Interviewer: The target is acylphosphatase: MSKLRAHMIVSGVVQGVGFRYTTQVKAKELGITGWVKNLPDGTVEIEAEAETIKLYRFIDLIKAGPRKFIQVDHVDLKTFEDLKGYDSFEIIH

The starting nanobody, numbered sequentially like the target, is: QVQLQESGGGLVQAGGSLRLSCAASGNISSFVEVGWYRQAPGKEREFVASISRSGKTYYADSVKGRFTISRDNAKNTVYLQMNSLKPEDTAVYYCAVFGPYLTISRGSNPYWGQGTQVTVSS

The two are predicted to dock like this:
């Protein structure tokens, strides 16, 4: 059973539109652990850990824009085999 | 453009062996992870084995000690050596490739092969 850690910087219309909340809901539904936060430049930073297949389902949801009013223009994605060991998915500030 | 070509499936008697291959083509220098999944009639697709970019291998409990995943990075090919085959190993075996480093046509990750049938007779 392989697990990965993904780090994402998400660009687009992603702040002030419920993106962090929606991301948390979708992460919990898929069994993803990690966090999401807004950055000062208007982007959103995400760290996510899960089994590789579930992690990529989550990444695909983020890339598609997880609900209306949220426009994802670009995702800068990096993956890592070293895990931080997150046990929940939290909005952080 | 990435294409996956699976081969090596077939009919074999219980206790026998098969070697599956998954060759990727196109402009690929590496994968994040490559794996094998299988689906028996009336069942959900299940994990079999995978190999990470760093070379770590992972196996489902049902195949540990009987199956071996390996890769040849120069050929962009991943192999599944299946030994001591049992009738319950009968399924369509799918190669799955994960990675933001791959050019994938519109669709979701992972990129799946078309599958190769493995049939183990008693």
């Amino acid at each position: 059973m392989s697990k990965l850690r993904a780090h994402m910087i998400v660009s687009g219309v992603v702040q002030g539109v419920g993106f962090r909340y929606t991301t948390q809901v979708k992460a919990k539904e898929l069994g993803i652990t990690g966090w999401v936060k807004n950055l000062p430049d208007g982007t959103v930073e995400i760290e996510a850990e899960a089994e590789t297949i579930k992690l990529y389902r989550f990444i695909d949801l983020i890339k598609a824009g997880p609900r209306k009013f949220i426009q994802v223009d670009h995702v800068d994605l990096k993956t890592f085999e070293d895990l931080k060991g997150y046990d929940s998915f939290e909005i952080i500030h | 453009q990435v294409q996956l070509q699976e081969s090596g499936g077939g009919l074999v008697q219980a206790g026998g062996s098969l070697r599956l291959s998954c060759a990727a083509s196109g402009n690929i220098s590496s994968f994040v992870e490559v794996g094998w999944y299988r689906q028996a009639p009336g069942k959900e697709r299940e994990f079999v084995a995978s190999i990470s970019r760093s070379g770590k291998t992972y196996y489902a409990d049902s195949v540990k000690g009987r199956f071996t995943i390996s890769r040849d990075n120069a050929k962009n090919t991943v192999y599944l050596q299946m030994n001591s085959l049992k009738p319950e190993d009968t399924a369509v075996y799918y190669c799955a490739v994960f990675g933001p480093y791959l050019t994938i046509s519109r669709g979701s990750n992972p990129y799946w092969g078309q599958g190769t049938q493995v049939t183990v007779s008693s």

Designer: Every structure and binding outcome here is computed, not measured.

Interviewer: Tighter or looser binding after mutating the binder's Ser50 to Glu?

Designer: Much looser, by prediction. Ser50 in CDR2 only brushes the target's Ser2, and the mutant has no reliable pose. A longer, charged side chain may not fit there.

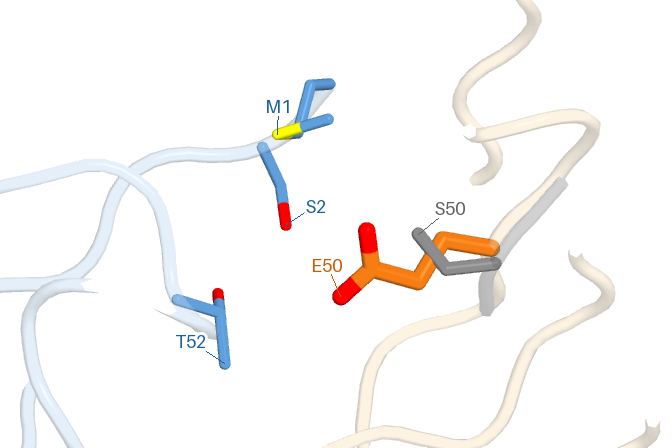
Ser50 to Glu, with the old side chain gray, the new one orange, and target Met1, Ser2 and Thr52 blue. Here and below, any dashes link polar atoms that lie close in one sampled model; some don't hold up in repeat predictions, and the text doesn't count them.

Interviewer: So if I introduce Phe98 to Val and Asn109 to Asp, does binding go down?

Designer: Yes, predicted binding drops sharply. In CDR3, Phe98 rests against target Thr52, Ile53 and Tyr56, while Asn109 meets Tyr56 and makes a backbone hydrogen bond to Asp60. The mutant cannot be placed with confidence. Losing the ring or bringing an acid near Asp60 could each hurt.

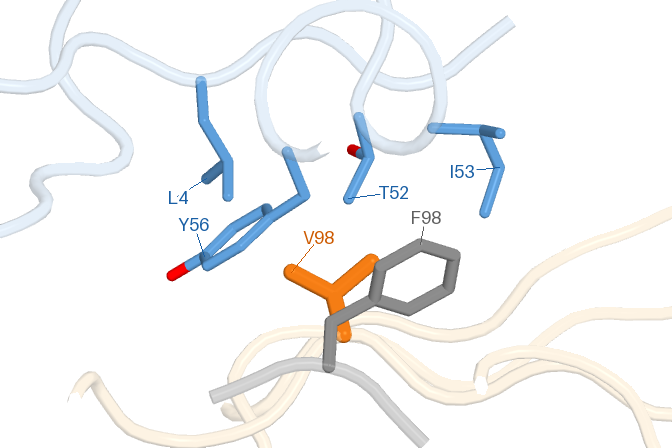
Phe98 to Val, with target Leu4, Thr52, Ile53 and Tyr56.

Interviewer: Would Gly99 to Trp tighten or loosen the grip on the target?

Designer: Loosen it, in the model. Either residue at this CDR3 position just grazes target Tyr56. The binder's Pro110 gains contact with target Ile53, so the contacts don't explain the loss. Perhaps the loop needs glycine's flexibility.

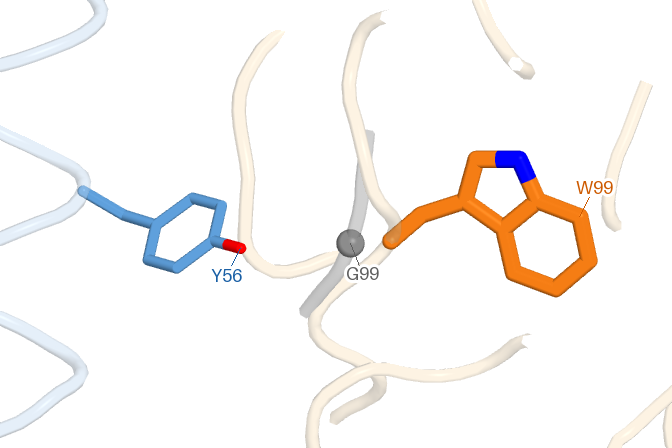
Gly99 to Trp, with target Tyr56.

Interviewer: Would a mutant with Gly99 to Asp and Ser108 to Glu be preferred over the best design so far?

Designer: No, the starting design is predicted to bind better. These CDR3 residues lightly touch target Tyr56 and Asp60, respectively, and the mutant's placement is uncertain. Lost flexibility or repulsion from Asp60 might be responsible.

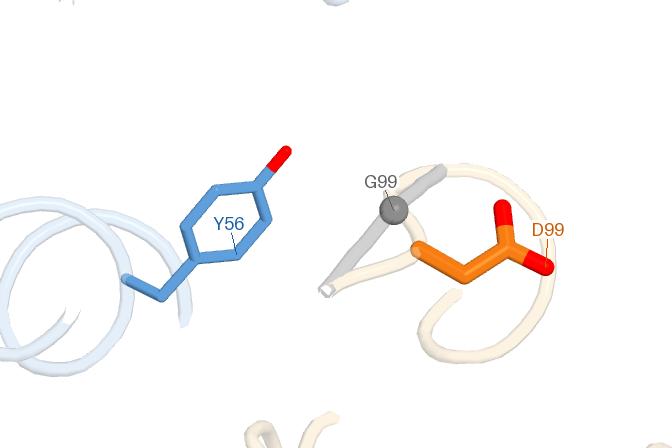
Gly99 to Asp, with target Tyr56.

Interviewer: What's the binding verdict on Val32 to Phe with Lys56 to Ser?

Designer: Unfavorable: much weaker predicted binding. Val32 in CDR1 sits against target Leu4, and Lys56 in CDR2 skims target Glu81. No dependable pose emerges. The ring may crowd Leu4, though losing a positive charge near Glu81 could also matter.

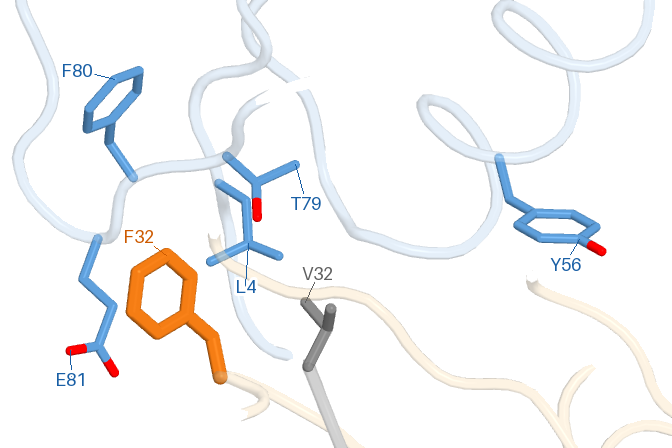
Val32 to Phe, with target Leu4, Tyr56, Thr79, Phe80 and Glu81.

Interviewer: After Arg106 to Met, does the binder attach better than before?

Designer: No, it is expected to attach about as before. This CDR3 arginine has no lasting target contact, and methionine only grazes target Lys63. The mutation is not kept.

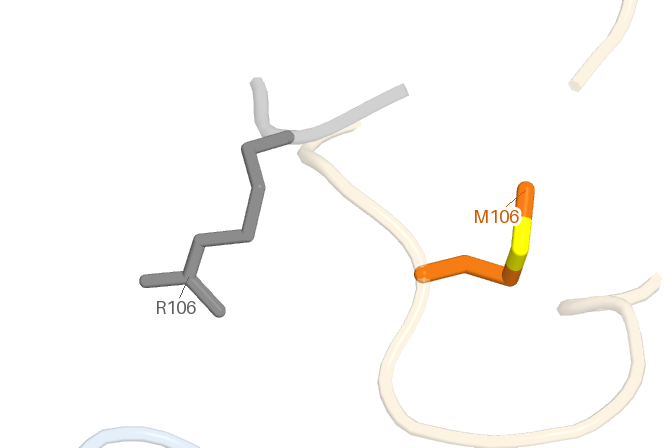
Arg106 to Met, with the old binder laid onto the new pose and no target residue close enough to draw.

Interviewer: Tighter or looser after Tyr59 to Leu?

Designer: Neither, really, in the prediction. Neither side chain at this CDR2 position steadily engages the target, and the starting design stays.

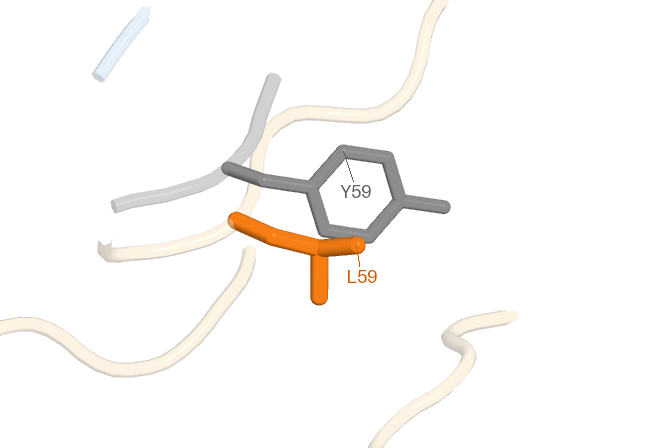
Tyr59 to Leu, with no target residue close enough to draw.

Interviewer: If I introduce Arg53 to Trp and Gly99 to Asn, does binding go down?

Designer: Yes, computed binding falls steeply. Arg53 in CDR2 has only a glancing contact with target Glu81, as Gly99 does with target Tyr56, and the mutant lacks a trustworthy pose. Replacing Gly99 again accompanies a loss, but the bulky tryptophan may contribute.

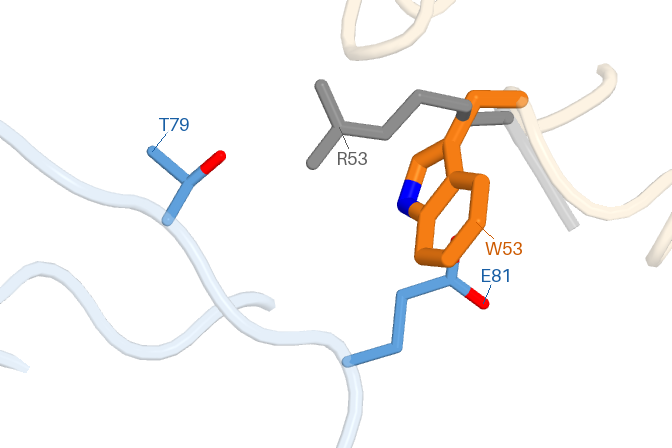
Arg53 to Trp, laid onto the earlier pose, with target Thr79 and Glu81.

Interviewer: Would Ser54 to Val tighten or loosen the grip?

Designer: Loosen it, by prediction. Ser54 in CDR2 hydrogen-bonds to target Glu81 through both backbone and side chain. Valine merely leans against Glu81, probably a poor trade beside a charged group.

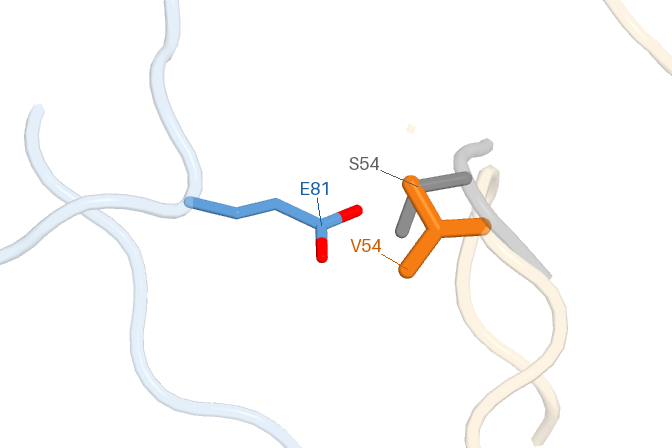
Ser54 to Val, with target Glu81.

Interviewer: Would Ser50 to Arg with Ser52 to Asp be preferred over the best design so far?

Designer: No, the starting design binds far better in the model. In CDR2, Ser50 brushes target Ser2 and Ser52 hydrogen-bonds to target Glu81. The mutant finds no convincing pose. Arginine may be too large, and aspartate may repel Glu81.

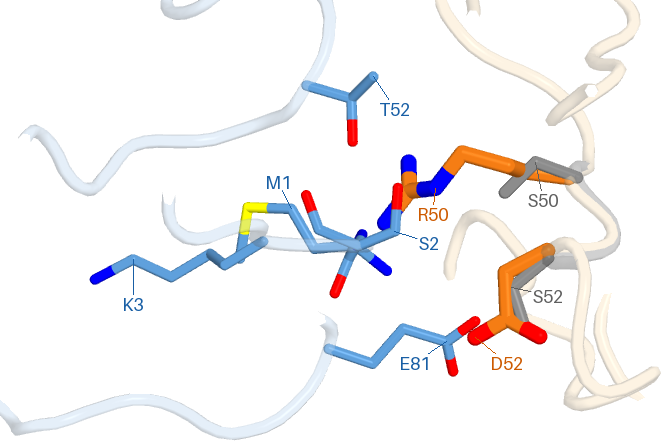
Ser50 to Arg and Ser52 to Asp, laid onto the earlier pose, with target Met1, Ser2, Lys3, Thr52 and Glu81.

Interviewer: What's the verdict on Phe98 to Ile?

Designer: Unfavorable: far weaker predicted binding, with no reliable pose. Isoleucine is still hydrophobic, so this single mutation suggests that target Thr52, Ile53 and Tyr56, a helical patch, need the broad, flat ring.

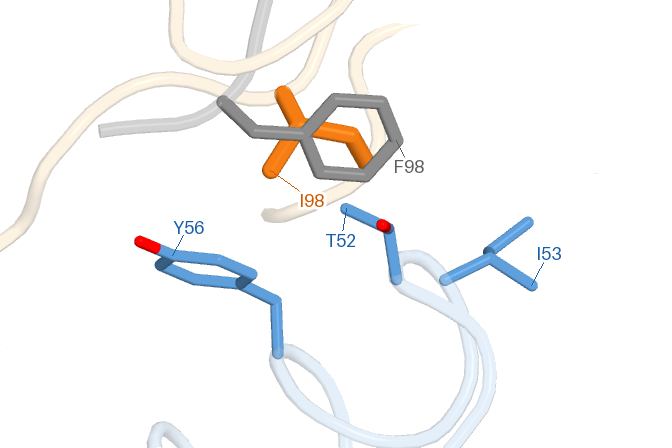
Phe98 to Ile, with target Thr52, Ile53 and Tyr56.

Interviewer: After Val32 to Thr and Glu33 to Arg, does the binder attach better?

Designer: No, it is predicted to attach much less well. In CDR1, Val32 contacts target Leu4, and Glu33 hydrogen-bonds to target Ser2 and Thr52. The new pose is unresolved. Threonine adds polarity at a greasy contact and arginine replaces an acceptor with a donor, so either could be costly.

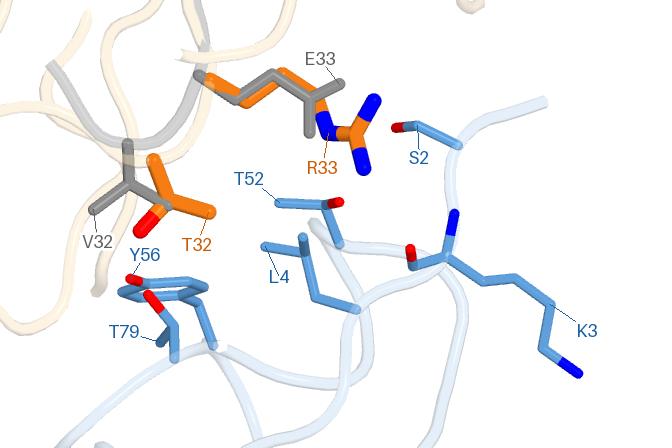
Glu33 to Arg and Val32 to Thr, laid onto the earlier pose, with target Ser2, Lys3, Leu4, Thr52, Tyr56 and Thr79.

Interviewer: Tighter or looser after Phe98 to Leu and Asn109 to Ser?

Designer: Far looser, as computed. Both original residues press against target Tyr56, and the mutant has no settled placement. That fits a need for the ring, although serine may share the blame.

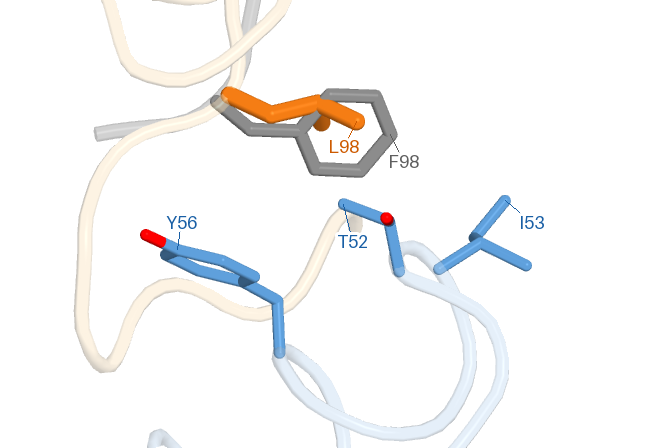
Phe98 to Leu, laid onto the earlier pose, with target Thr52, Ile53 and Tyr56.

Interviewer: If I introduce Ser52 to Gln and Ser54 to Gly, does binding go down?

Designer: No, predicted binding goes up, and both mutations carry forward. Both serine side-chain bonds to target Glu81 go, but Gln52 lies against it and hydrogen-bonds to the backbone of target Lys3. Gly54 keeps the backbone bond to Glu81. In CDR3, Tyr101 gains contact with target Lys63 and Leu77, and Pro110 with Ile53. Glutamine's reach may help, but neither mutation is tested alone.

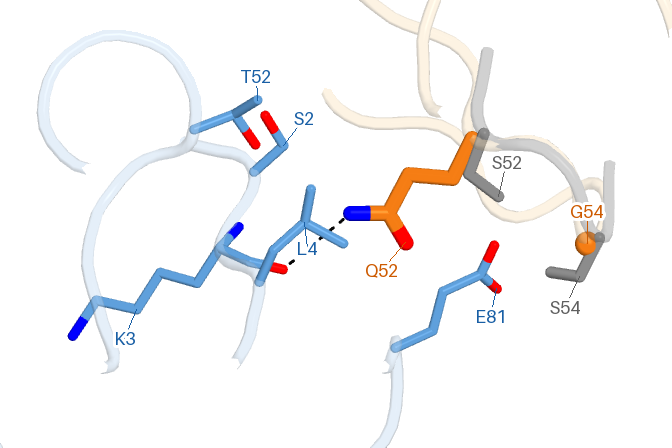
Ser52 to Gln and Ser54 to Gly, with target Ser2, Lys3, Leu4, Thr52 and Glu81.

Interviewer: Would Gly54 to Val with Tyr101 to Thr tighten or loosen that design's grip?

Designer: Loosen it, the model predicts. Val54 loses the backbone bond to target Glu81, and Thr101 leaves target Lys63 and Leu77, just skimming Lys78. The pose shifts, and binder Pro110 parts from target Ile53. Binder Arg53 gains a salt bridge to Glu81 and Asn109 a hydrogen bond to target Asp60, apparently too little to compensate.

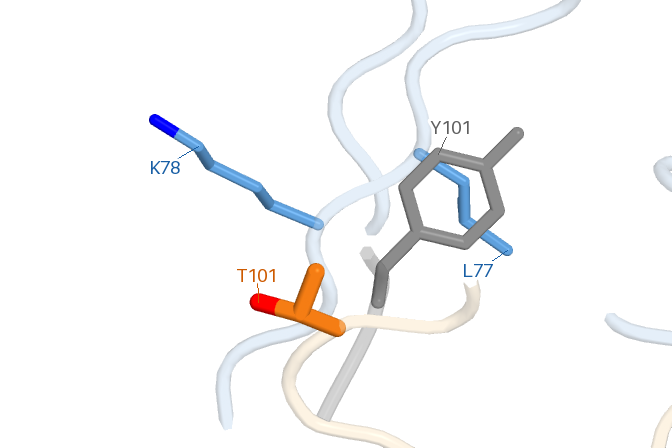
Tyr101 to Thr, with the old binder laid onto the new pose, and target Leu77 and Lys78.

Interviewer: Would the Leu102 to Lys mutant be preferred over the best design so far?

Designer: Yes, it is predicted to bind far better, and it is kept. Leu102 in CDR3 grazes target Lys63, while lysine has no steady contact, so its own contacts don't explain the gain. Neighboring Tyr101, however, now also lies against target Tyr56, Ile59 and Asp60 and hydrogen-bonds to Asp60. Lysine may favor solvent and help the loop settle.

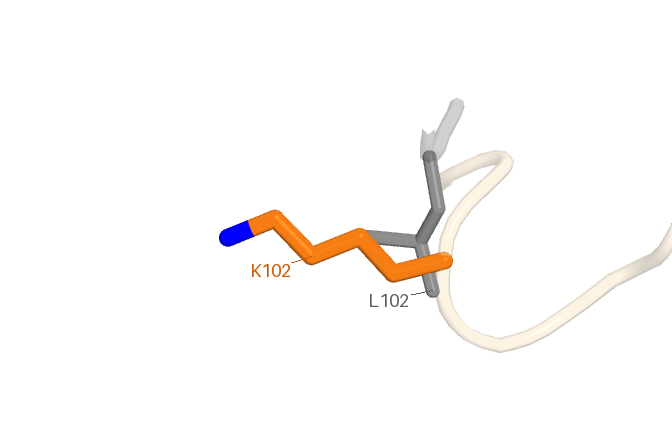
Leu102 to Lys, with no target residue close enough to draw.

Interviewer: What's the verdict on Tyr101 to Lys with Arg106 to Met?

Designer: Unfavorable: much weaker computed binding. Lys101 holds none of tyrosine's contacts, Met106 only brushes target Lys63, and binder Ser50 loses a hydrogen bond it has acquired to target Ser2. Since Arg106 to Met is neutral in the starting design, losing the tyrosine is the likelier cause.

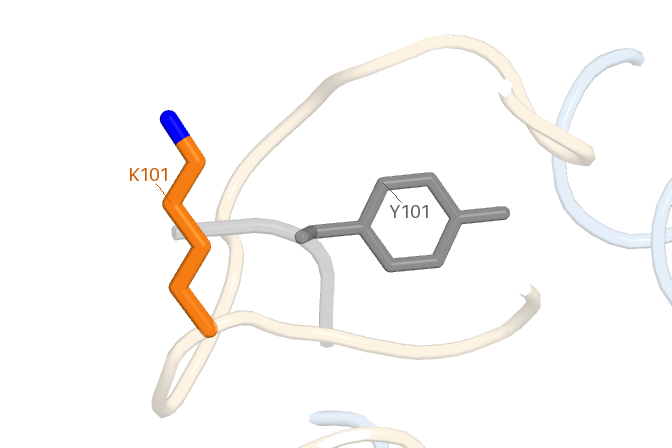
Tyr101 to Lys, with the old binder laid onto the new pose and no target residue close enough to draw.

Interviewer: After Arg106 to Met and Asn109 to Tyr, does the binder attach better?

Designer: No, less well, by prediction. Position 106 stays clear of the target, and Tyr109 meets target Tyr56 as asparagine does. Binder Val32 and Ile104 gain contact with target Thr79 and His74, respectively, but Tyr101 loses target Tyr56 and Ile59, and Ser50 its bond to Ser2. The added ring may displace Tyr101.

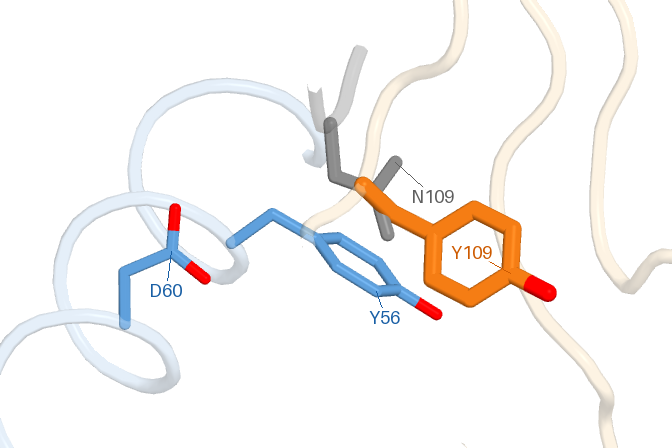
Asn109 to Tyr, with target Tyr56 and Asp60.

Interviewer: Which design is best overall?

Designer: The one carrying Ser52 to Gln, Ser54 to Gly and Leu102 to Lys. Its modeled interface is confident, and it is predicted to bind far better than the start. Its sequence is: QVQLQESGGGLVQAGGSLRLSCAASGNISSFVEVGWYRQAPGKEREFVASIQRGGKTYYADSVKGRFTISRDNAKNTVYLQMNSLKPEDTAVYYCAVFGPYKTISRGSNPYWGQGTQVTVSS

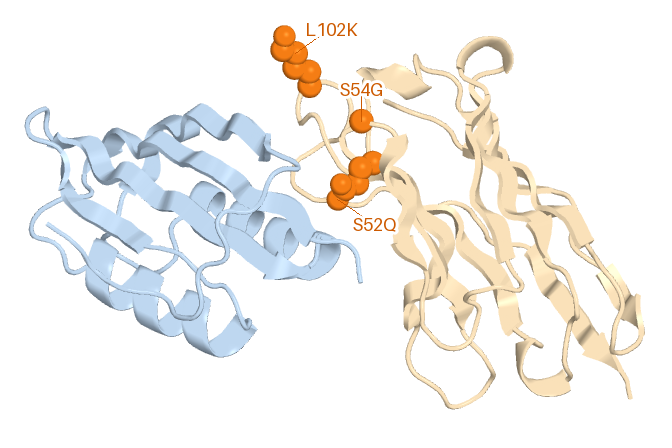
The final complex, with the target pale blue, the binder pale orange and the changed side chains as orange spheres.

Interviewer: What does this target want from a binder?

Designer: The predictions favor aromatic rings against its helical surface: Phe98 on target Thr52, Ile53 and Tyr56, and Tyr101 spanning Tyr56, Ile59, Lys63 and the nearby strand's Leu77 while bonding to Asp60. Binder Tyr37, Pro110 and Trp112 surround Ile53, and Phe47 and Tyr58 cover target Met1.

They also favor a compact hydrophobe at binder position 32 for target Leu4, an acceptor at 33 for Ser2 and Thr52, and small, polar Ser50. Gln52 paired with Gly54 suits target Lys3 and Glu81, and lysine beats leucine at 102. They disfavor losing either CDR3 ring, replacing Gly99, long charged residues at 50, valine at 54 and, probably, a bulky ring at 109.